Reading a nanobody's contact with a DUF3343 protein, one variant at a time

What chemical problem does this site pose? The target is a DUF3343 domain-containing protein from Clostridium, and the face in question is mixed. A greasy patch of methionine, isoleucine and proline lies beside lysines, a glutamate and a stretch of polar helix. A binder has to cover the greasy part with well-fitting side chains while giving the charged and polar parts suitable partners. The binder here is a nanobody, a single antibody domain that makes contact mainly through three loops, CDR1, CDR2 and CDR3.

The target sequence is: MDKYYILVFNNTHEAMKAESVCKSEKIKPTMMPTPSYITKSCGISLKVDEIQFKNVKELINNEKFTIKSIYLKDKTSYCEVSI

The starting nanobody is: EVQLVESGGGLVQAGDSLRLSCTASGRTSGIDFWAWFRQAPGKEREFVSVIRVADGTTDYADSVRGRFSISADSAKNTVYLQMNSLKPEDTAVYYCAVMVAVDDDGDEPPDYYRHWGQGTQVTVSS

Co-folded model of the target and the binder:
Amino acid sequence: MDKYYILVFNNTHEAMKAESVCKSEKIKPTMMPTPSYITKSCGISLKVDEIQFKNVKELINNEKFTIKSIYLKDKTSYCEVSI
Amino acid sequence: EVQLVESGGGLVQAGDSLRLSCTASGRTSGIDFWAWFRQAPGKEREFVSVIRVADGTTDYADSVRGRFSISADSAKNTVYLQMNSLKPEDTAVYYCAVMVAVDDDGDEPPDYYRHWGQGTQVTVSS
Repeated sequence: MDKYYILVFNNTHEAMKAESVCKSEKIKPTMMPTPSYITKSCGISLKVDEIQFKNVKELINNEKFTIKSIYLKDKTSYCEVSI
Repeated sequence: EVQLVESGGGLVQAGDSLRLSCTASGRTSGIDFWAWFRQAPGKEREFVSVIRVADGTTDYADSVRGRFSISADSAKNTVYLQMNSLKPEDTAVYYCAVMVAVDDDGDEPPDYYRHWGQGTQVTVSS
């Protein structure tokens, strides 16, 4: 497994809500400092593995929590992605 | 490891104020955020407020914004939660938390670890 997703938030309360919602759905995201290559963020991000991202995407699409942006980290590269 | 001790909880009337304190001891270097969470009976623990150590930026859950204020005294390793205009809905056990980045031995970004205090009860009667 070489890929994971980074959820980026506008503010810390949305980051905390996202973690809470994920945990209630049996999804275990990892809280992390927002990587320095991602600007204009609250400083807290969530790491979600590739397998769990399908479920996280459903939660976002159903407006269970709000995010600013999503990045895909693939080994040494990263890119912003759309859902 | 870091140890957190909360104080200041109690029984008050609706409309009253309380000030909670939380003091950290032990390994207190590397705290990036102080936070308050709360848990009412039969409910999930929920976010209340956070302060970023580096720049003092604060944030709040919508249910407490405008009524609660978080502040920190880094010289005393202490965070405070000033709770004004208390409502019965604010009744909960309040938990202090800190977020500390754990060193990463690989190319992976570090993870945050969240450490909790024992909690202090706040009860607001109508």

How should the account be read? Residues are numbered sequentially along each chain shown, not by an antibody scheme. Structures and binding outcomes alike are computational estimates; nothing here has been measured in the laboratory. Each variant is compared with the template, meaning the best-predicted design so far, and replaces it only if it is predicted to bind better.

How does the starting design sit on the target? In the model, CDR1 places Phe33 on the target's Ile44. In CDR2, Val50 and Asp59 meet the helix around the target's Thr12 and His13, where framework Phe47 also packs on His13 and Met16. CDR3 does the most, running from Met99 through Pro109, Pro110, Asp111 and Tyr112 to Arg114 across the target's strands.

Take three mutations together: Phe33 to Tyr, Pro109 to Tyr and Tyr112 to His. In the template, Phe33 covers the target's Ile44, Pro109 rests on Tyr4 and Met32, and Tyr112 packs on Met31, Met32 and Pro33 while its backbone hydrogen-bonds with that of Met31. Is this variant predicted to improve on the template? No, it is a large step backward, and the starting design remains the template. The variant's bound structure is not predicted with confidence, so its new contacts are unknown. One possible factor is that histidine is more polar than tyrosine and suits the greasy strand less well, but the three changes cannot be separated.

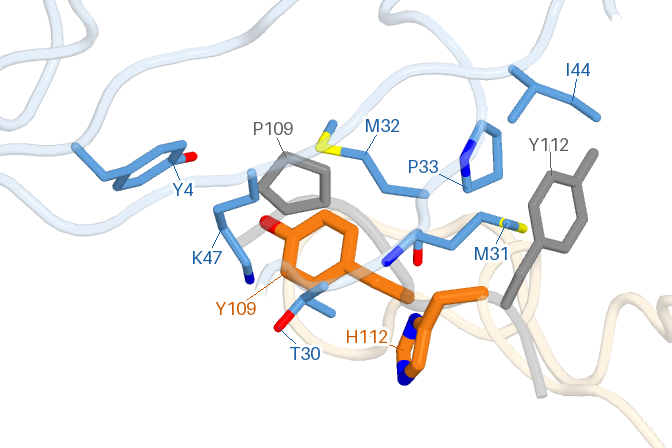
Close-up of Tyr112 to His and Pro109 to Tyr, with the variant laid onto the earlier design's pose; old side chains are gray, new ones orange, and target residues, including Tyr4, Met31, Met32 and Pro33, blue. Dashes in these pictures mark polar contacts in a single prediction; the discussion ignores those that don't recur across predictions.

What happens to predicted affinity when Phe33 becomes Tyr, Arg52 becomes His and Arg114 becomes Gln? Phe33 sits on the target's Ile44, and Arg52 in CDR2 only grazes Cys42 and Gly43. Arg114 forms a salt bridge with Glu19 and packs on Met31, although Lys23, of like charge, is close by. Predicted affinity falls steeply, and the template is unchanged. No reliable model shows where the new side chains go. Glutamine has no charge to pair with Glu19, which may contribute, though the other two mutations could matter as much.

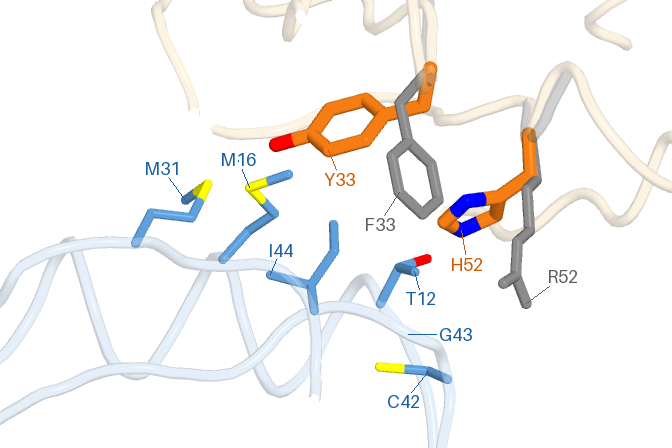
Close-up of Phe33 to Tyr and Arg52 to His, with the variant laid onto the earlier design's pose, near the target's Cys42, Gly43 and Ile44.

Now change Arg114 alone, to Asp. The arginine being replaced pairs with the target's Glu19 and lies against Met31. Does this variant weaken or strengthen the predicted association? It weakens it greatly, so the template stays. The new contacts cannot be read from an uncertain model, but the likely reason is simple: aspartate brings a negative charge to a place where the target already has one.

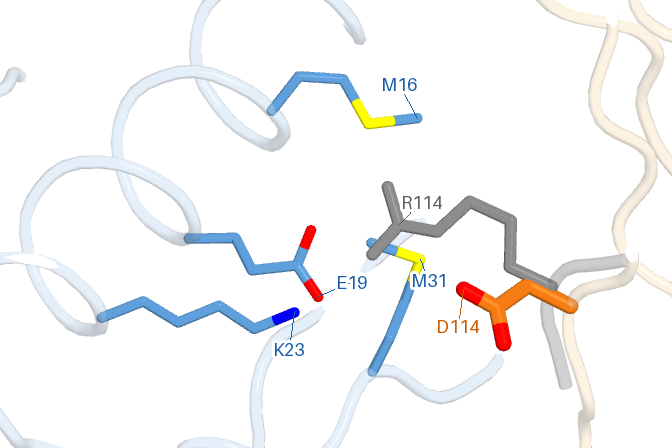
Close-up of Arg114 to Asp, with the variant laid onto the earlier design's pose, near the target's Glu19, Lys23 and Met31.

What about Pro109 to Arg, again on its own? The proline packs on the target's Tyr4 and Met32. Is the variant expected to bind less well than the template? Yes, far less well, and the template holds. No dependable pose is available for Arg109. It swaps a compact, uncharged side chain for a long, positive one on a side of the site that includes Lys47, so charge repulsion is a plausible cause.

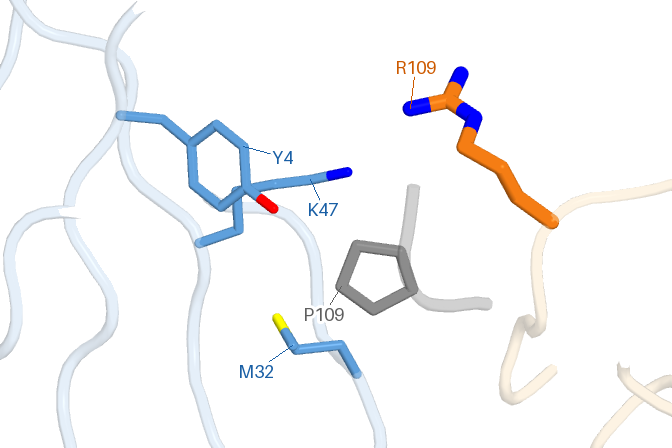
Close-up of Pro109 to Arg, with the variant laid onto the earlier design's pose, near the target's Tyr4, Met32 and Lys47.

Consider Pro110 to Met with Tyr112 to Trp. Pro110 packs on the target's Pro33, and Tyr112 covers Met31, Met32 and Pro33. Is the pair predicted to be a stronger binder than the template, or a weaker one? A much weaker one, and it is not carried forward. The model does not settle on a bound arrangement. Both new side chains are greasy but larger, so crowding is a reasonable suspicion; which mutation does the harm is not shown.

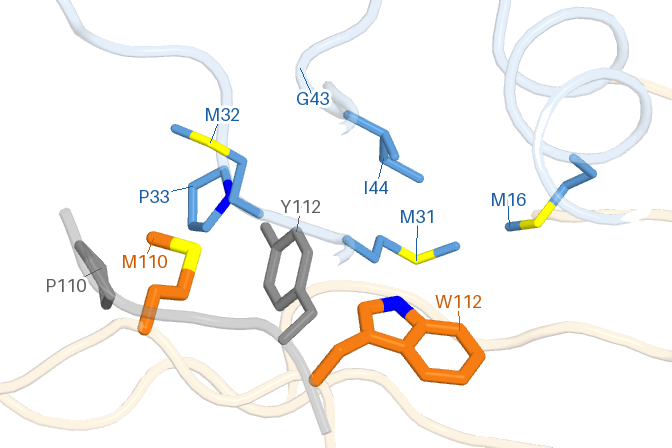
Close-up of Tyr112 to Trp and Pro110 to Met, with the variant laid onto the earlier design's pose, near the target's Met31, Met32 and Pro33.

Asp59, in CDR2, hydrogen-bonds through its side chain to both the backbone and the side chains of the target's Thr12 and His13, and packs on His13. Is changing Asp59 to Ser predicted to be an improvement? No, it is a large step backward, and the template keeps its aspartate. The variant's contacts are not confidently modelled. Serine is shorter and uncharged, so it probably cannot replace that whole set of bonds.

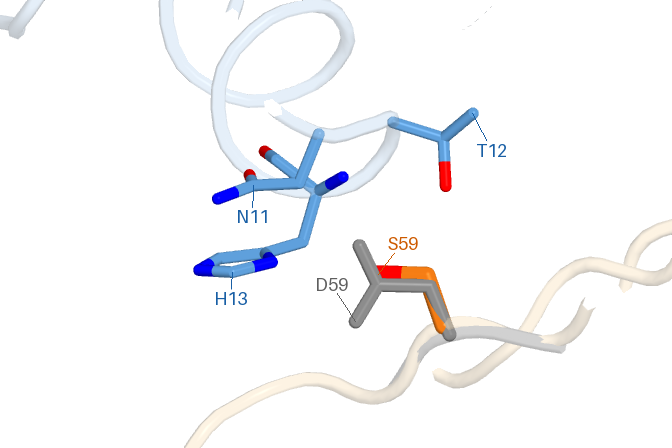
Close-up of Asp59 to Ser, with the variant laid onto the earlier design's pose, near the target's Asn11, Thr12 and His13.

How does predicted affinity respond to Asp59 to Asn, Tyr112 to His and Arg114 to Lys together? The old residues hold three separate areas: Asp59 the target's Thr12 and His13, Tyr112 the strand from Met31 to Pro33, and Arg114 Glu19 and Met31. Predicted affinity drops heavily, leaving the template in place. With no trustworthy pose, the loss cannot be assigned. Lysine keeps arginine's positive charge, so charge alone does not account for the result.

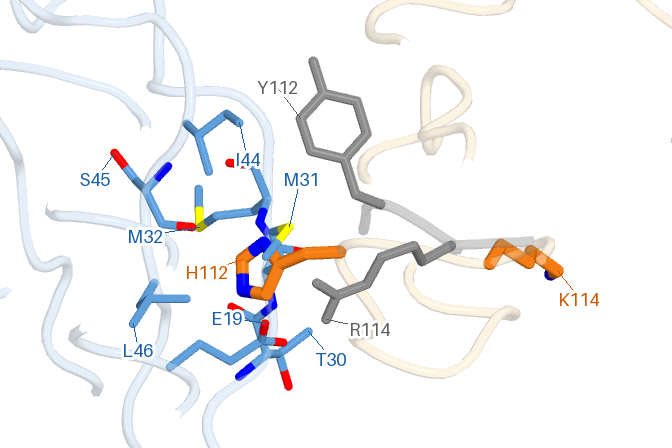
Close-up of Tyr112 to His and Arg114 to Lys, with the variant laid onto the earlier design's pose, near the target's Glu19, Met31 and Met32.

Asp111, in CDR3, packs on the target's Thr30 and forms a salt bridge with Lys47. Does Asp111 to Glu weaken or strengthen the predicted association? It strengthens it, and this variant becomes the new template. Glu111 makes the same listed contacts, with Thr30 and Lys47. The charge is kept on a slightly longer side chain, but the contacts do not explain the gain.

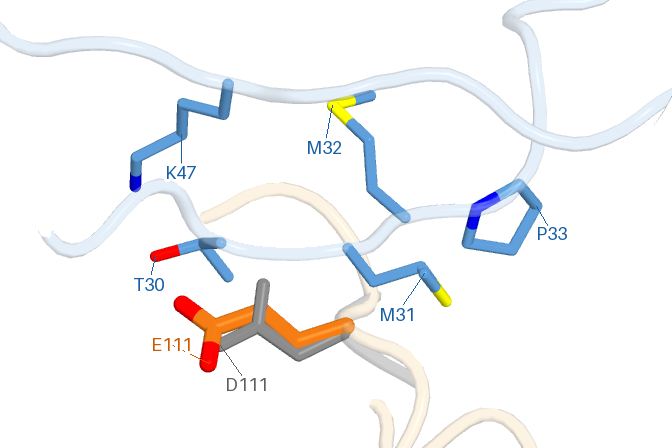
Close-up of Asp111 to Glu, near the target's Thr30 and Lys47.

With Glu111 in place, Phe33 still packs on the target's Ile44. Would Phe33 to Val be expected to bind less well than this template? Yes, much less well, so Phe33 stays. The variant has no confident bound model. Valine is smaller and not aromatic, and probably covers less of the isoleucine.

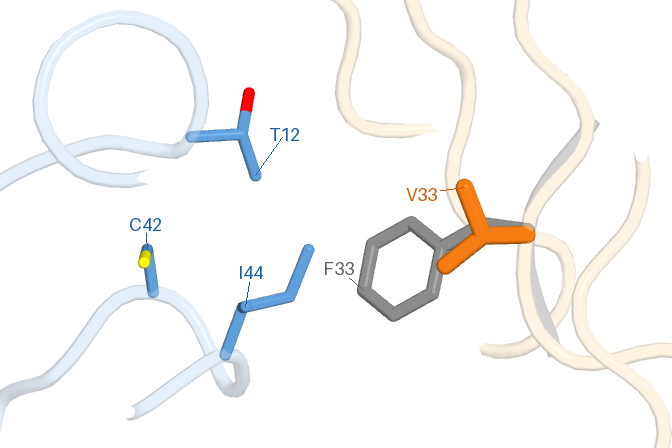
Close-up of Phe33 to Val, with the variant laid onto the earlier design's pose, near the target's Thr12, Cys42 and Ile44.

Arg52 has only slight contact with the target's Cys42 and Gly43. Is Arg52 to Val predicted to give a stronger binder than the template, or a weaker one? A far weaker one, and Arg52 is retained. The change removes a positive charge and much of the side chain's length, yet the few contacts of the old residue do not explain so large a loss, and the new ones are unresolved.

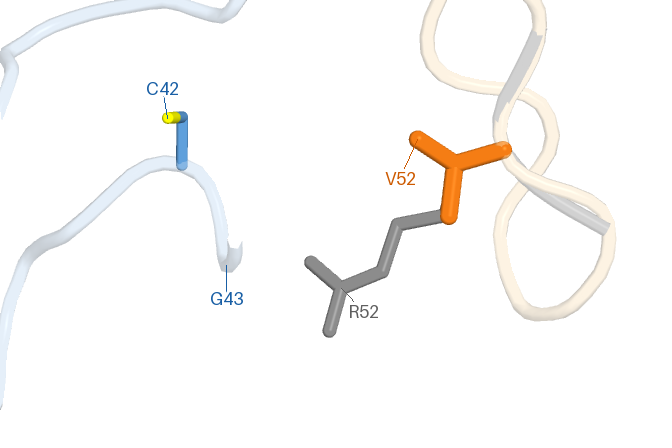
Close-up of Arg52 to Val, with the variant laid onto the earlier design's pose, near the target's Cys42 and Gly43.

Next come Met99 to Phe and Tyr112 to Trp, both in CDR3. Met99 packs on the target's Met16, Met31 and Ile44; Tyr112 lies next to it on Met31, Met32 and Pro33. Would this pair be an improvement on the template, by prediction? No, it falls far behind, and the template is kept. Its pose is too uncertain to list contacts. Two bulkier, more rigid aromatic rings may not fit this shared patch, but the mutations are not tested apart.

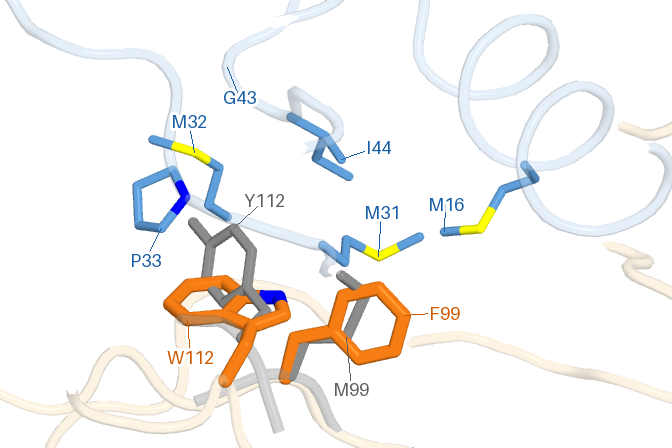
Close-up of Tyr112 to Trp and Met99 to Phe, with the variant laid onto the earlier design's pose, near the target's Met16, Met31 and Ile44.

Return to position 33, this time with Phe33 to Leu. The phenylalanine's partner is again the target's Ile44. What is the change in predicted affinity? It falls, clearly though not drastically, and Phe33 stays in the template. Here the pose is readable: Leu33 still packs on Ile44, and Arg52 gains a hydrogen bond to the backbone of Cys42. However, Met99 loses its contact with Ile44, and Asp59 loses its hydrogen bond to the Thr12 side chain while now packing on that residue. The loss of the aromatic ring may loosen the fit around Ile44.

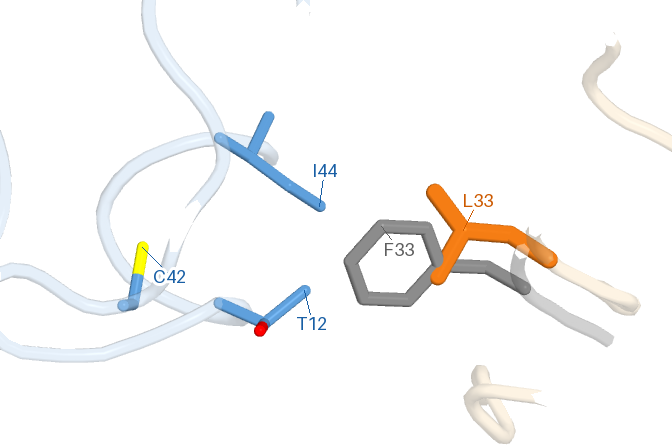
Close-up of Phe33 to Leu, near the target's Thr12, Cys42 and Ile44.

Pro109 and Pro110 sit side by side, the first on the target's Tyr4 and Met32, the second on Pro33. Does changing them to Asn and Gly, respectively, weaken or strengthen the predicted association? It weakens it severely, and both prolines remain. The model gives no clear view of the new contacts. Glycine has no side chain to cover Pro33 and adds flexibility, while asparagine is polar; either could contribute.

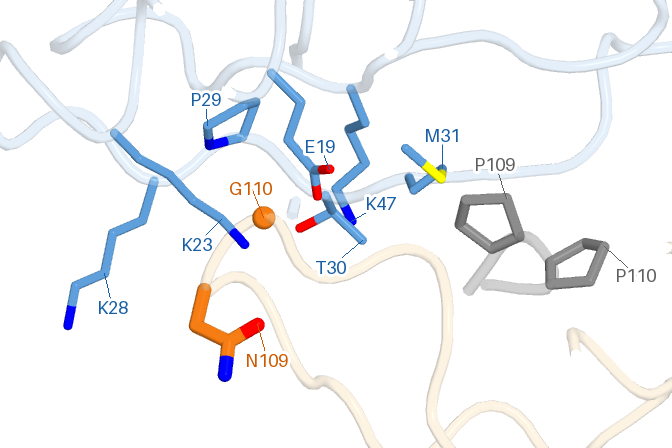
Close-up of Pro109 to Asn and Pro110 to Gly, with the variant laid onto the earlier design's pose, near the target's Thr30, Met31 and Lys47.

Now pair Phe33 to Tyr with Tyr112 to Phe. Phe33 covers the target's Ile44, and Tyr112 covers Met31, Met32 and Pro33 while its backbone bonds with that of Met31. Is this variant predicted to bind less well than the template? No, it binds better, and it becomes the template. Tyr33 keeps Ile44 and adds a side-chain hydrogen bond to the backbone of Cys42. Phe112 keeps all the contacts of Tyr112 and also reaches Ile44. Asp59 now packs on Thr12 but loses its hydrogen bond to that side chain. A plausible reading is that each ring suits its surroundings, with a polar group at 33 and none at 112, though the two are not separated.

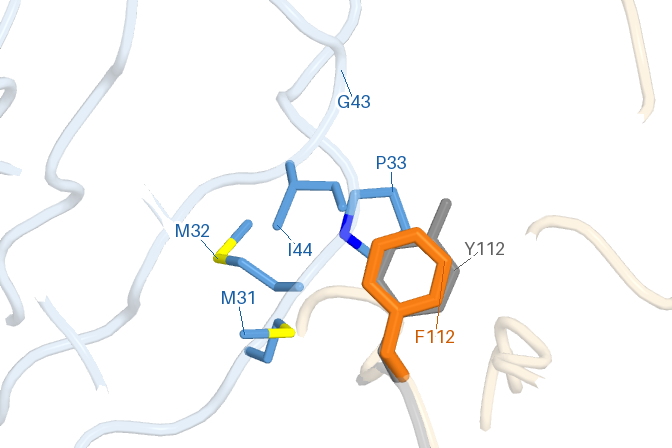
Close-up of Tyr112 to Phe, near the target's Met31, Met32, Pro33 and Ile44.

In this template, Asp59 packs on the target's Thr12 and His13, hydrogen-bonds to both backbones and also bonds to the His13 side chain; Pro110 packs on Pro33. With Asp59 to Ser and Pro110 to Ser, is the result a stronger predicted binder or a weaker one? A much weaker one, so neither mutation is kept. Ser59 retains only a hydrogen bond to the backbone of His13. Ser110 still packs on Pro33, and Met99 loses Ile44. The thinning of contacts at 59 is the most visible change, but a share for position 110 cannot be excluded.

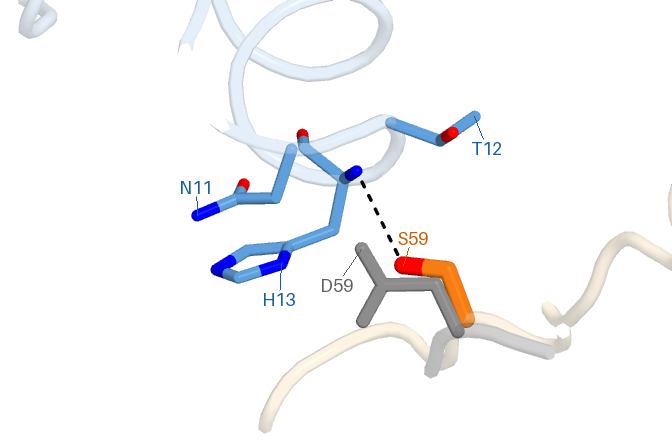
Close-up of Asp59 to Ser, near the target's Asn11, Thr12 and His13.

Three mutations follow together: Tyr33 to Leu, Asp59 to Glu and Pro109 to Asp. Tyr33 touches the target's Ile44 and the backbone of Cys42, Asp59 holds Thr12 and His13, and Pro109 rests on Tyr4 and Met32. Does prediction call this an improvement? No, it is a large step back, and the template does not change. The bound pose is unclear. Leucine cannot make tyrosine's hydrogen bond to Cys42, which may be part of the cost, but the blame cannot be divided.

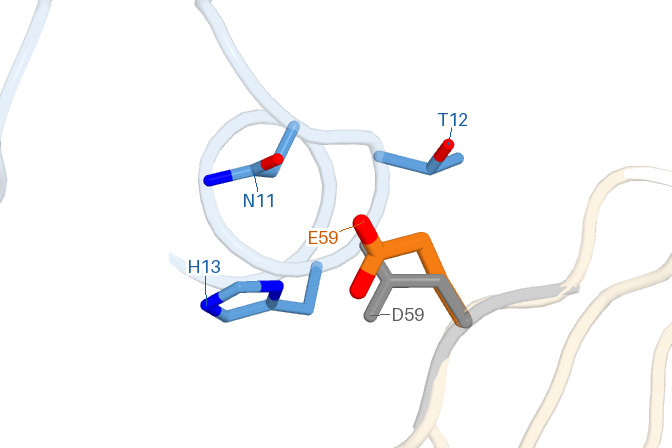
Close-up of Asp59 to Glu, with the variant laid onto the earlier design's pose, near the target's Asn11, Thr12 and His13.

What does predicted affinity do when Gly56 becomes Ser, Pro109 becomes Glu and Glu111 becomes Ile? Gly56 in CDR2 has no steady contact with the target, Pro109 packs on Tyr4 and Met32, and Glu111 packs on Thr30, with no steady salt bridge to Lys47 in this template's model. Predicted affinity rises, and the triple variant becomes the template. Glu109 packs on Met32 and Pro35 and forms a salt bridge with Lys73. Ile111 still packs on Thr30, Ser56 still touches nothing steadily, and Met99 gives up Met16. The new pairing of opposite charges at 109 is a likely help, but no single mutation can claim the gain.

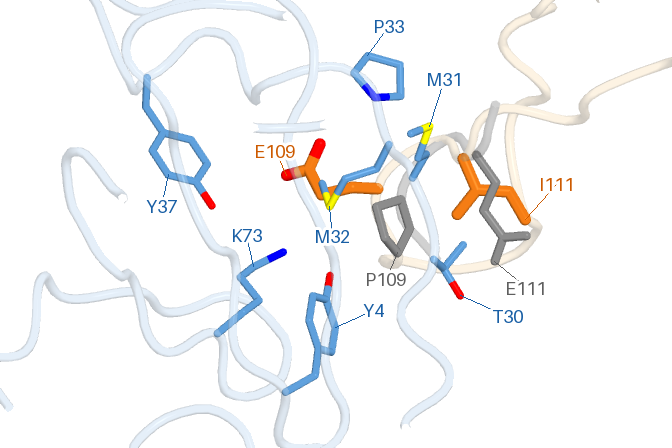
Close-up of Pro109 to Glu and Glu111 to Ile, near the target's Thr30, Met32 and Lys73.

Asp59 comes up once more, still packed on the target's Thr12 and His13 and hydrogen-bonded to both backbones and to the His13 side chain. Does Asp59 to Glu, alone, weaken or strengthen the predicted association? It weakens it, plainly but not drastically, and aspartate stays. Glu59 keeps the hydrogen bonds to both backbones and packs on Asn11 and Thr12, but its contacts with the His13 side chain go, as does the hydrogen bond from framework Arg65 to His13. The charge is unchanged, so the extra length is the likelier problem.

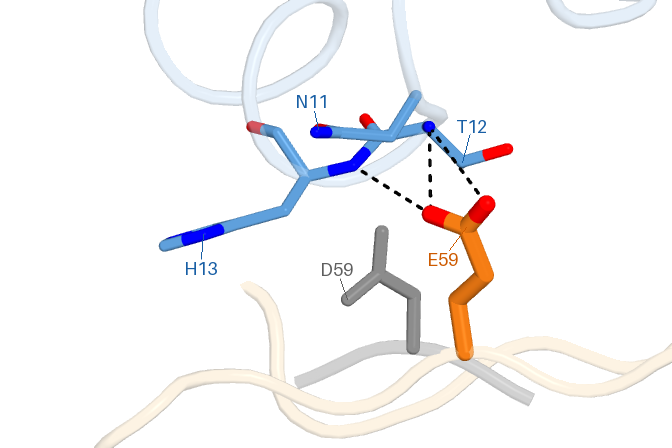
Close-up of Asp59 to Glu, near the target's Asn11, Thr12 and His13.

Finally, put Tyr33 to Ile, Asp59 to Tyr and Glu109 to Leu into one variant. Tyr33 packs on the target's Ile44, Asp59 holds Thr12 and His13, and Glu109 pairs with Lys73 while packing on Met32 and Pro35. Is it predicted to bind less well than the template? Yes, far less well, and the template stands. No confident pose shows the replacements at work. Two negative charges disappear, one of them the partner of Lys73, which fits the loss without proving its source.

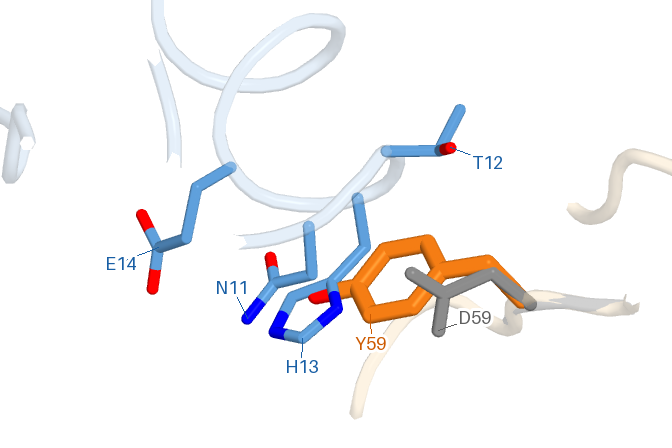
Close-up of Asp59 to Tyr, with the variant laid onto the earlier design's pose, near the target's Asn11, Thr12, His13 and Glu14.

Which design ends as the best? It is the one carrying Tyr33, Ser56, Glu109, Ile111 and Phe112, and it is predicted to bind far better than the starting nanobody.

The best-predicted design is: EVQLVESGGGLVQAGDSLRLSCTASGRTSGIDYWAWFRQAPGKEREFVSVIRVADSTTDYADSVRGRFSISADSAKNTVYLQMNSLKPEDTAVYYCAVMVAVDDDGDEEPIFYRHWGQGTQVTVSS

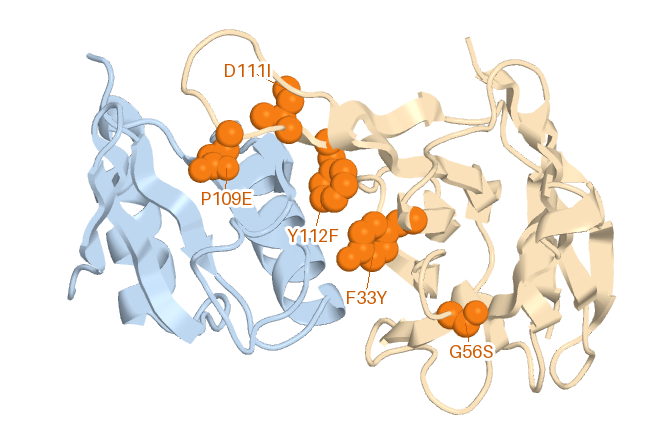
The whole final complex, with the target pale blue, the binder pale orange, and the side chains that differ from the start shown as orange spheres.

What, then, does this target want from a binder? The predictions favor an aromatic side chain at binder position 33, over the target's Ile44. Valine and leucine each do worse there alone, while tyrosine appears in the best design but also in two poor combinations. At 59 they favor aspartate: serine and glutamate both lose ground when tested singly, so both the charge and the short length seem to matter against Thr12 and His13.

And in CDR3? Phenylalanine at 112 looks suited to the greasy strand and Ile44, though its gain came with Tyr33; histidine and tryptophan appear only in losing combinations. Position 114 favors arginine facing Glu19, and aspartate there is best avoided. At 109, arginine alone is poor, while glutamate, which can pair with Lys73, belongs to a successful group. Position 111 accepts more than one kind of side chain: glutamate improves on aspartate, and isoleucine later arrives within a better trio. Pro110 and Met99 are best left alone for now, since their replacements appear only in weaker combinations.

What remains open? Arg52 seems worth keeping, although its contacts do not say why, and the value of Ser56 is unknown. Phe47, Val50, Arg65 and Glu108, which pairs with Lys47 in the final model, also contribute contacts but were never varied. The broad pattern the predictions favor is fitted aromatic and greasy cover over the strands, negative charge toward the lysines and His13, and positive charge toward Glu19.